The target, a STAS domain-containing protein from Planctomycetia (possibly a single domain of it): MLNVQTVGSVNVIKVRSALQDECLANARKTVQDCLDKRRFWLILNLHDCPLINSQGLEFIVDSQQDCLARGGRLVVAEPQPLTSEILGVTGIDEQVAVYRDMRGALSDFAR

The starting design, a 71-residue minibinder: MKLTEEEVKFIGAALDSGGAKNPKGKKLFELLRKYGRNLEVKEDEEAEKELEKLTDEQLEKLMKKIEAIQQ

Co-folded model of the target and the binder:
Amino acid sequence: MLNVQTVGSVNVIKVRSALQDECLANARKTVQDCLDKRRFWLILNLHDCPLINSQGLEFIVDSQQDCLARGGRLVVAEPQPLTSEILGVTGIDEQVAVYRDMRGALSDFAR
Amino acid sequence: MKLTEEEVKFIGAALDSGGAKNPKGKKLFELLRKYGRNLEVKEDEEAEKELEKLTDEQLEKLMKKIEAIQQ
């Protein structure tokens, strides 16, 4: 459901199911584990995440805030069309950078 | 095919409760289920309250928007 890949200084968290219920609980734990290991540069890749509920949206905002508090940041990559629309309507894409592909997301951290 | 803030709330409510007490909410949930398998249904009083606001006209419009977005 979830996997983490390290790309240089960045942890890429790939969500492979709807970001709700058990998958969301695992995602929260995964982010906390990254933070505990002092990995504060995170990409949340949503390419294979078909749906997100309100708690999932809250998780994105909260995780970004947690990274920012530690001098890092979280960005979102490759949201599916419905998810991308929801992020825009809720204004979350004004708080959390959203990229259409991994190249853009990784480039964010190279600056 | 832009969603409104109210439509996003209906989507969230349907995902949270499965529309257990509301036929329109259940219809919306079944559409969303096509995109995200293994969705769990839980009793959620706030979600059911939100779904009570959903009219037939809003449901039809929203379902068409979702299908167009996901095409």

The site combined a largely hydrophobic helical surface on the target (P81, L82, E85, I86, V89) with loops carrying D21, L51 and N53. The binder met it with its first, second and fourth helices and nearby loops. All structures and binding effects described here were computed, and none was measured at the bench. Each mutant was made from, and compared with, the template, meaning the best design so far. Swap positions always refer to the binder.

## Mutant 1

The swaps were E to F at position 5, L to V at 15 and I to F at 69. E5 had rested on target V89, L15 on target N53, and I69 on target P81 and L82. By the model, the mutant was far less likely to bind. F5 kept its contact and F69 added target E85, but V15 only grazed the target and binder Q70 lost target L82. No single swap could be blamed.

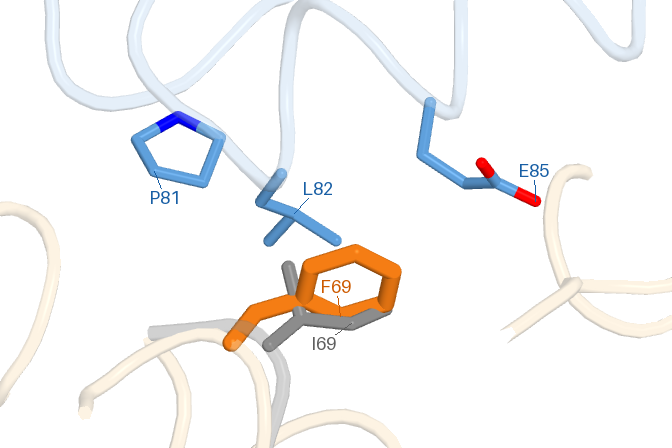
I to F at position 69, with the old side chain gray, the new one orange, and target P81, L82 and E85 blue. Dashes in these pictures mark polar contacts in a single prediction; the description keeps to bonds found in a majority of the models.

## Mutant 2

This mutant combined L to Y at position 3, G to V at 36 and E to N at 40. L3 had lain against target E85, G36 had brushed target P50 and L51, and E40 had touched the like-charged target D21. Predicted binding became much less likely. The model could not place the binder reliably, leaving the cause unclear.

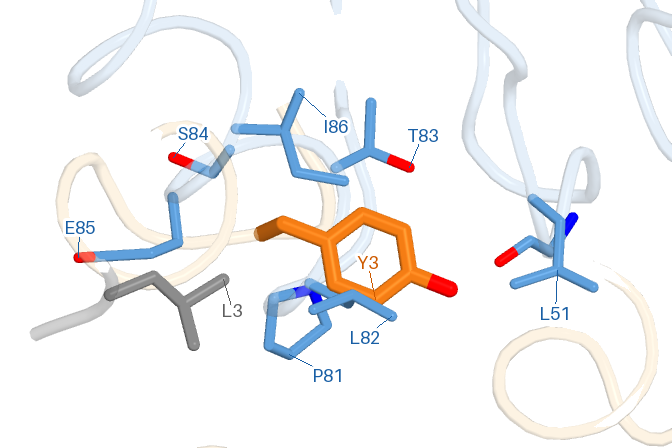
L to Y at position 3, overlaid on the template's pose near target L82, E85 and I86.

## Mutant 3

Y to F at position 35 came with G to P at 36, where both old residues had skimmed target P50. The model made this mutant far less likely to bind. Neither new residue held a contact, and binder L32 and L39 left target L51. Proline may have distorted the loop after the second helix, though it was not tested alone.

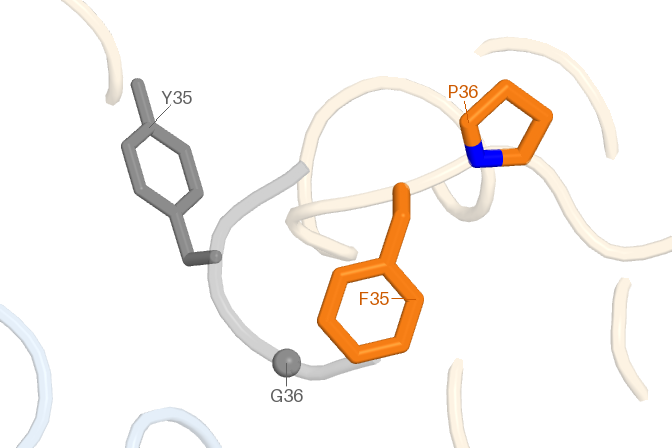
G to P at position 36 and Y to F at 35, with the template overlaid on the new pose.

## Mutant 4

D to L at position 16 replaced a first-helix residue hydrogen-bonded to target N53. The modelled chance of binding fell sharply. No dependable pose emerged, perhaps because leucine's side chain cannot hydrogen-bond to this polar patch.

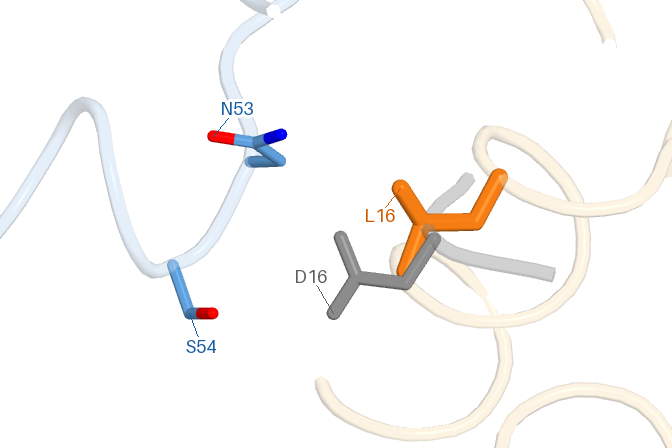
D to L at position 16, beside target N53 and S54.

## Mutant 5

L to A at position 15 shortened the side chain lying against target N53. This mutant was less likely to bind, by the model. A15 touched target L51 and made a backbone hydrogen bond to target Q20, while binder Q70 lost its packing against target L82. Alanine probably filled the space less well.

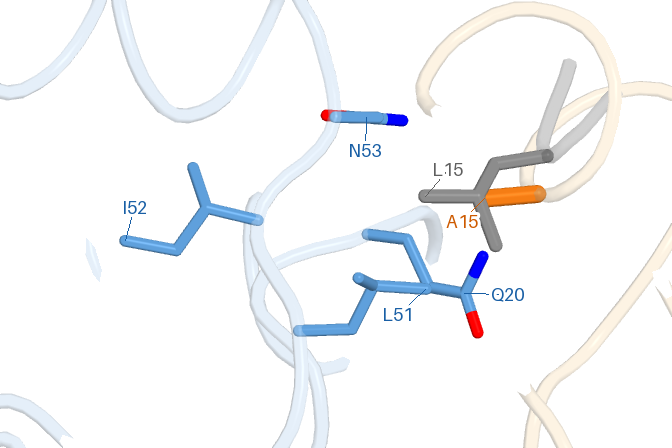
L to A at position 15, among target Q20, L51, I52 and N53.

## Mutant 6

G to L at position 36 added bulk where the binder's loop had grazed target P50 and L51. Binding was predicted to be far less likely. L36 settled against target P50, but binder E5, L15 and L32 lost their packing. The added bulk may have shifted the whole binder.

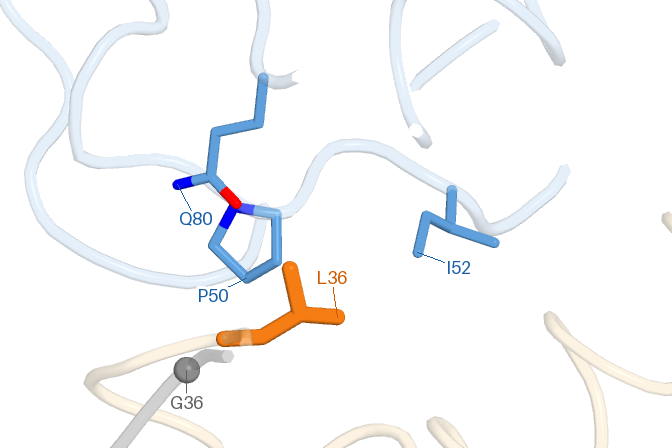
G to L at position 36 near target P50, I52 and Q80, with the template overlaid on the new pose.

## Mutant 7

I to V at position 69 trimmed a fourth-helix residue seated on target P81 and L82. The model found the result much less likely to bind. Its placement was uncertain, suggesting that isoleucine's extra carbon helped seat the helix.

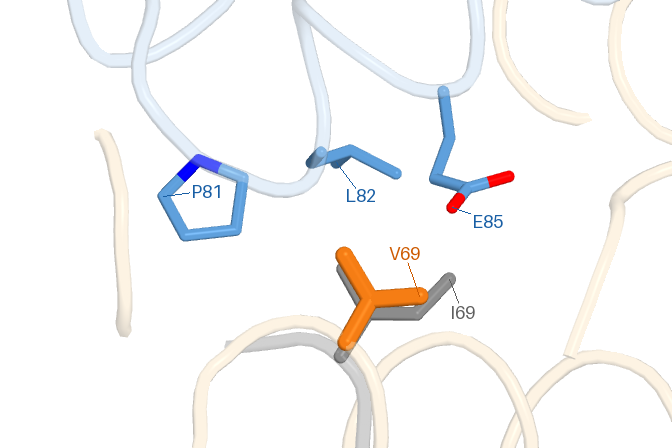
I to V at position 69, facing target P81, L82 and E85.

## Mutant 8

E to Y at position 5 accompanied Q to P at 70. E5 had touched target V89, while Q70 had touched target L82 and hydrogen-bonded to its backbone. The pair left the design far less likely to bind in the model. Y5 stayed on V89, but P70 merely brushed target P81. Proline cannot donate that hydrogen bond and may have disturbed the helix end, though its effect was not isolated.

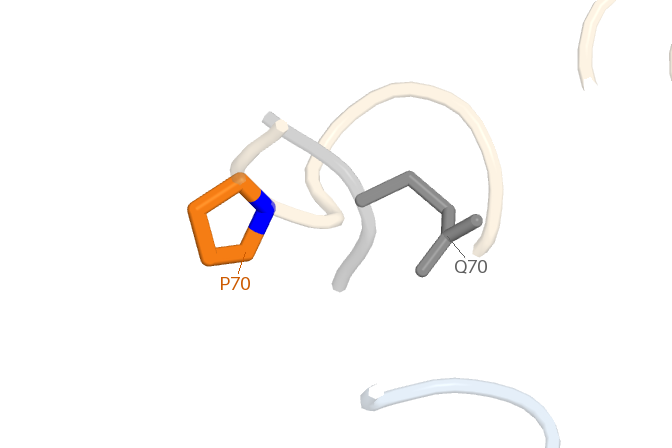
Q to P at position 70, with the template overlaid on the new pose.

## Mutant 9

The swaps were D to E at position 16, Y to E at 35 and E to R at 40. The old residues had respectively hydrogen-bonded to target N53, grazed target P50 and touched target D21. The computed likelihood of binding dropped steeply. Arginine might have complemented D21's negative charge, but there was no trustworthy pose to show such a pairing.

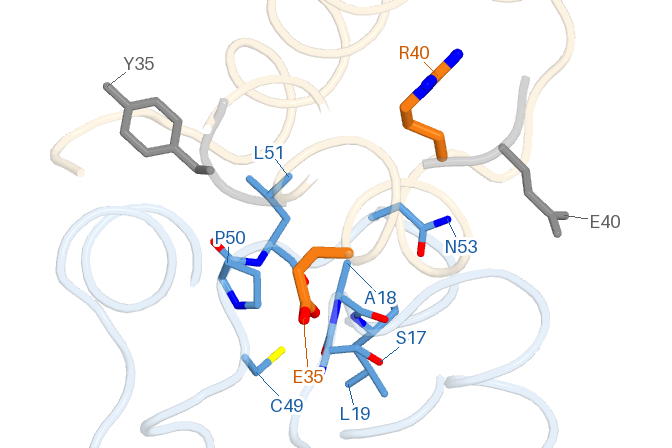
E to R at position 40 and Y to E at 35, overlaid on the template's pose near target A18, P50, L51 and N53.

## Mutant 10

Q to I at position 70 replaced the glutamine that touched target L82 and hydrogen-bonded to its backbone. By the model, this mutant was more likely to bind, and it became the template. I70 lay against L82 without the hydrogen bond, so the hydrophobic contact presumably outweighed that loss.

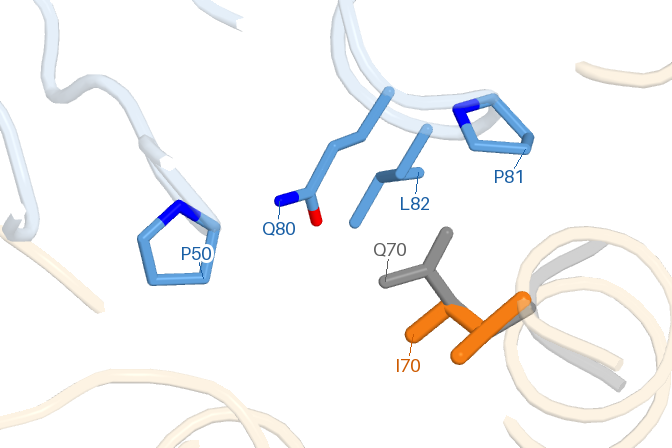
Q to I at position 70, near target P50, Q80, P81 and L82.

## Mutant 11

V to L at position 8 enlarged a first-helix residue nestled against target I86 and V89. Binding became far less likely in the prediction. The binder found no reliable placement, possibly because leucine overfilled a snug space.

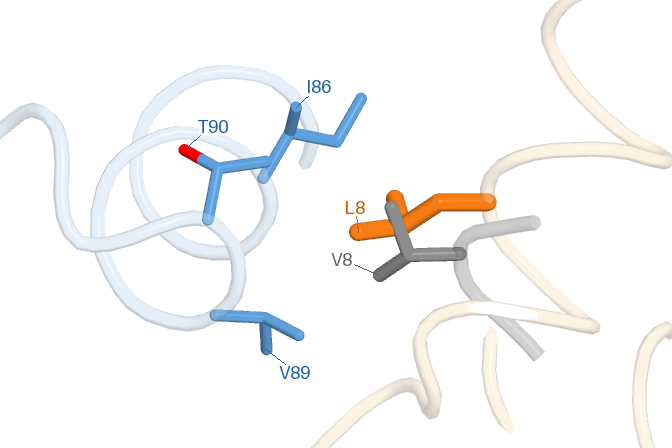
V to L at position 8, beside target I86, V89 and T90.

## Mutant 12

Y to F at position 35 removed the hydroxyl from a residue just reaching target P50. The model judged the mutant less likely to bind. F35 made the same faint contact, so the contacts did not explain the decline.

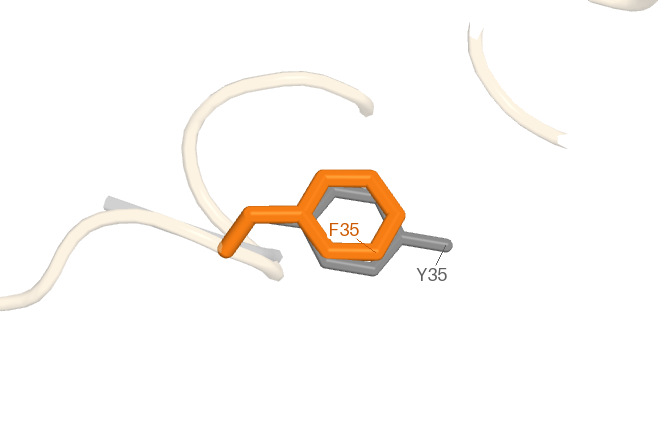
Y to F at position 35 of the binder.

## Mutant 13

Y to F at position 35, by target P50, was paired with I to V at 69, on target P81 and L82. Together they made predicted binding much less likely. The pose was unresolved, as it had been with V69 alone.

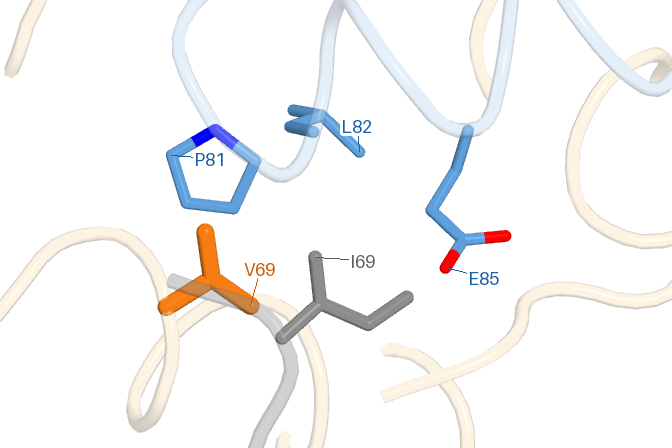
I to V at position 69, with target P81, L82 and E85.

## Mutant 14

This mutant carried E to R at position 5, L to F at 15 and E to K at 40. The old residues had touched target V89, N53 and D21 respectively, and E40 also had a backbone hydrogen bond to target Q20. It was far less likely to bind, by the model. Yet R5 added a hydrogen bond to target T90's backbone, F15 spread across the target's loops, and K40 kept the Q20 bond without the charge repulsion. These apparently favorable contacts left the result unexplained.

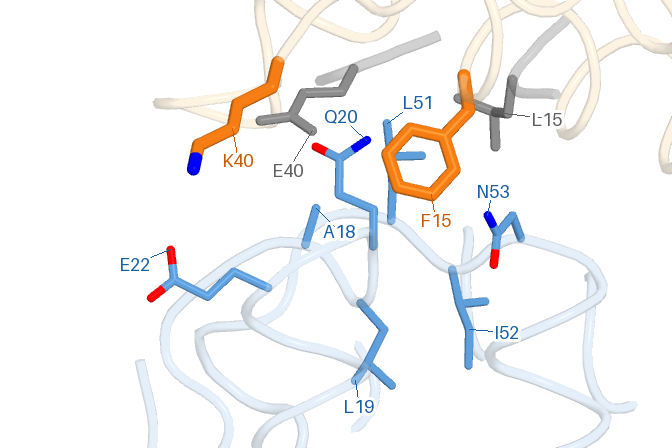
L to F at position 15 and E to K at 40, near target A18, Q20, L51, I52 and N53.

## Mutant 15

L to M at position 3 changed a loop residue that met target E85 through packing and a backbone hydrogen bond. The model put binding as much less likely. M3 kept both interactions and added target L82, so the contacts gave no reason. Methionine's flexibility may have carried a cost.

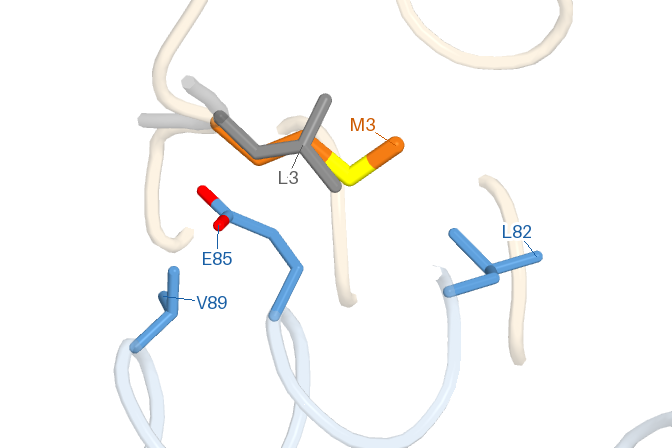
L to M at position 3, beside target L82, E85 and V89.

## Mutant 16

I to V at position 69, the residue on target P81 and L82, was now tried alone beside binder I70. Again the mutant was computed to be far less likely to bind. It lacked a dependable pose, suggesting that the neighboring isoleucine could not compensate.

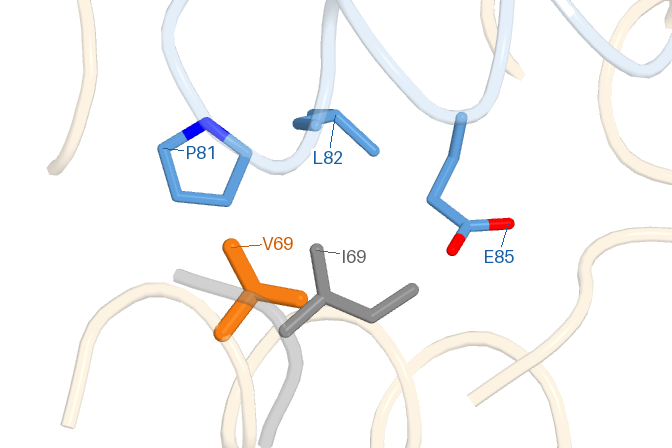
I to V at position 69, next to target P81, L82 and E85.

## Mutant 17

L to G at position 3 was combined with D to W at 16. L3 had rested on target E85, and in this template D16 only skimmed target N53 and S54. Modelled binding was far less likely. No clear pose formed, and either the lost leucine or a bulky ring at the polar patch could have contributed.

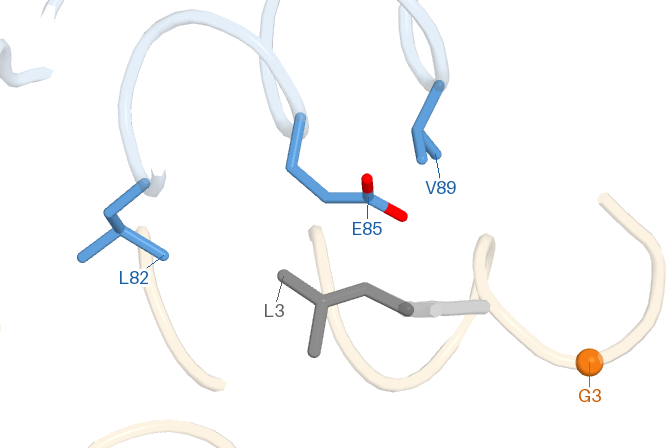
L to G at position 3, overlaid on the template's pose near target L82, E85 and V89.

## Mutant 18

The swaps were G to I at position 12, Y to F at 35 and I back to Q at 70. G12 had grazed target S54, Y35 had grazed target P50, and I70 had lain against target L82. The model found this mutant more likely to bind, making it the new template.

I12 sat against target S54 and L57, binder D16 gained hydrogen bonds to target S54, and Q70 recovered its bond to target L82's backbone. F35 still scarcely reached the target. Since F35 and Q70 had each fared worse in single comparisons, I12 filling a gap was a plausible explanation, but no mutant isolated it.

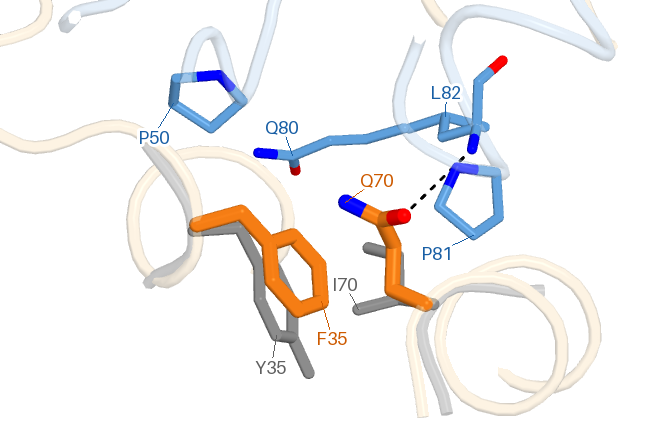
I to Q at position 70 and Y to F at 35, near target P50, Q80, P81 and L82.

## Mutant 19

L to A at position 31 and L to I at 54 changed a second-helix residue and a loop residue, neither in lasting contact with the target. Binding was predicted to be more likely, and both swaps were kept. The new residues also stayed off the target. Binder Q70 traded packing against target L82 for a hydrogen bond to target Q80, and binder L32 lost target L51. The pair may have acted indirectly, through the binder's own packing.

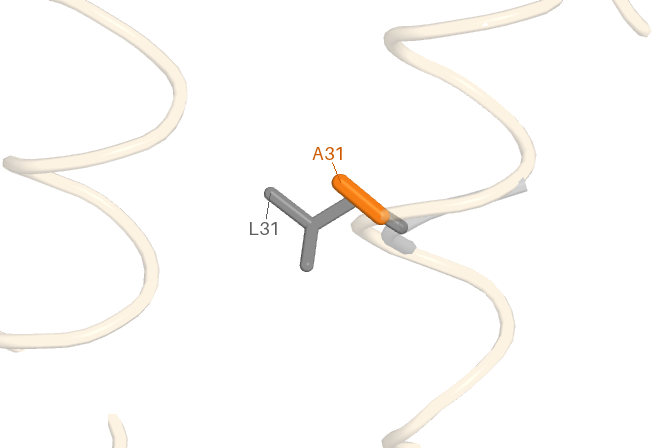
L to A at position 31 of the binder.

## The final design

Mutant 19 was the best overall and, by the model, far more likely to bind than the start. It carried G to I at position 12, L to A at 31, Y to F at 35 and L to I at 54.

Its sequence: MKLTEEEVKFIIAALDSGGAKNPKGKKLFEALRKFGRNLEVKEDEEAEKELEKITDEQLEKLMKKIEAIQQ

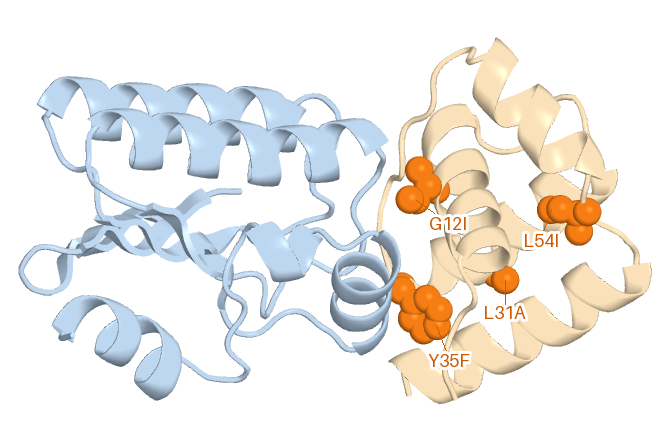
The final complex, with the target pale blue, the binder pale orange and side chains that differ from the start as orange spheres.

## What the target wanted

The predictions favored closely fitting aliphatic side chains on the binder: L3 on target E85, V8 on target I86 and V89, L15 on target L51 and N53, and I69 on target P81, L82 and E85. The best design also placed binder I12 on target S54 and L57, binder L39 on target L51 and binder E5 on target V89.

Polar groups completed that interface, with binder D16 hydrogen-bonding to target S54 and binder E40's backbone to target Q20. Binder position 70 accepted isoleucine for packing or glutamine for hydrogen bonds, with isoleucine preferred in the only direct comparison.

The predictions disfavored even conservative swaps at binder positions 3, 8 and 69, along with alanine at 15, leucine at 16 and bulk in place of G36. Mutants that removed the like-charge pairing with target D21 all fared poorly, though each carried other swaps. Extra contacts alone did not make predicted binding more likely.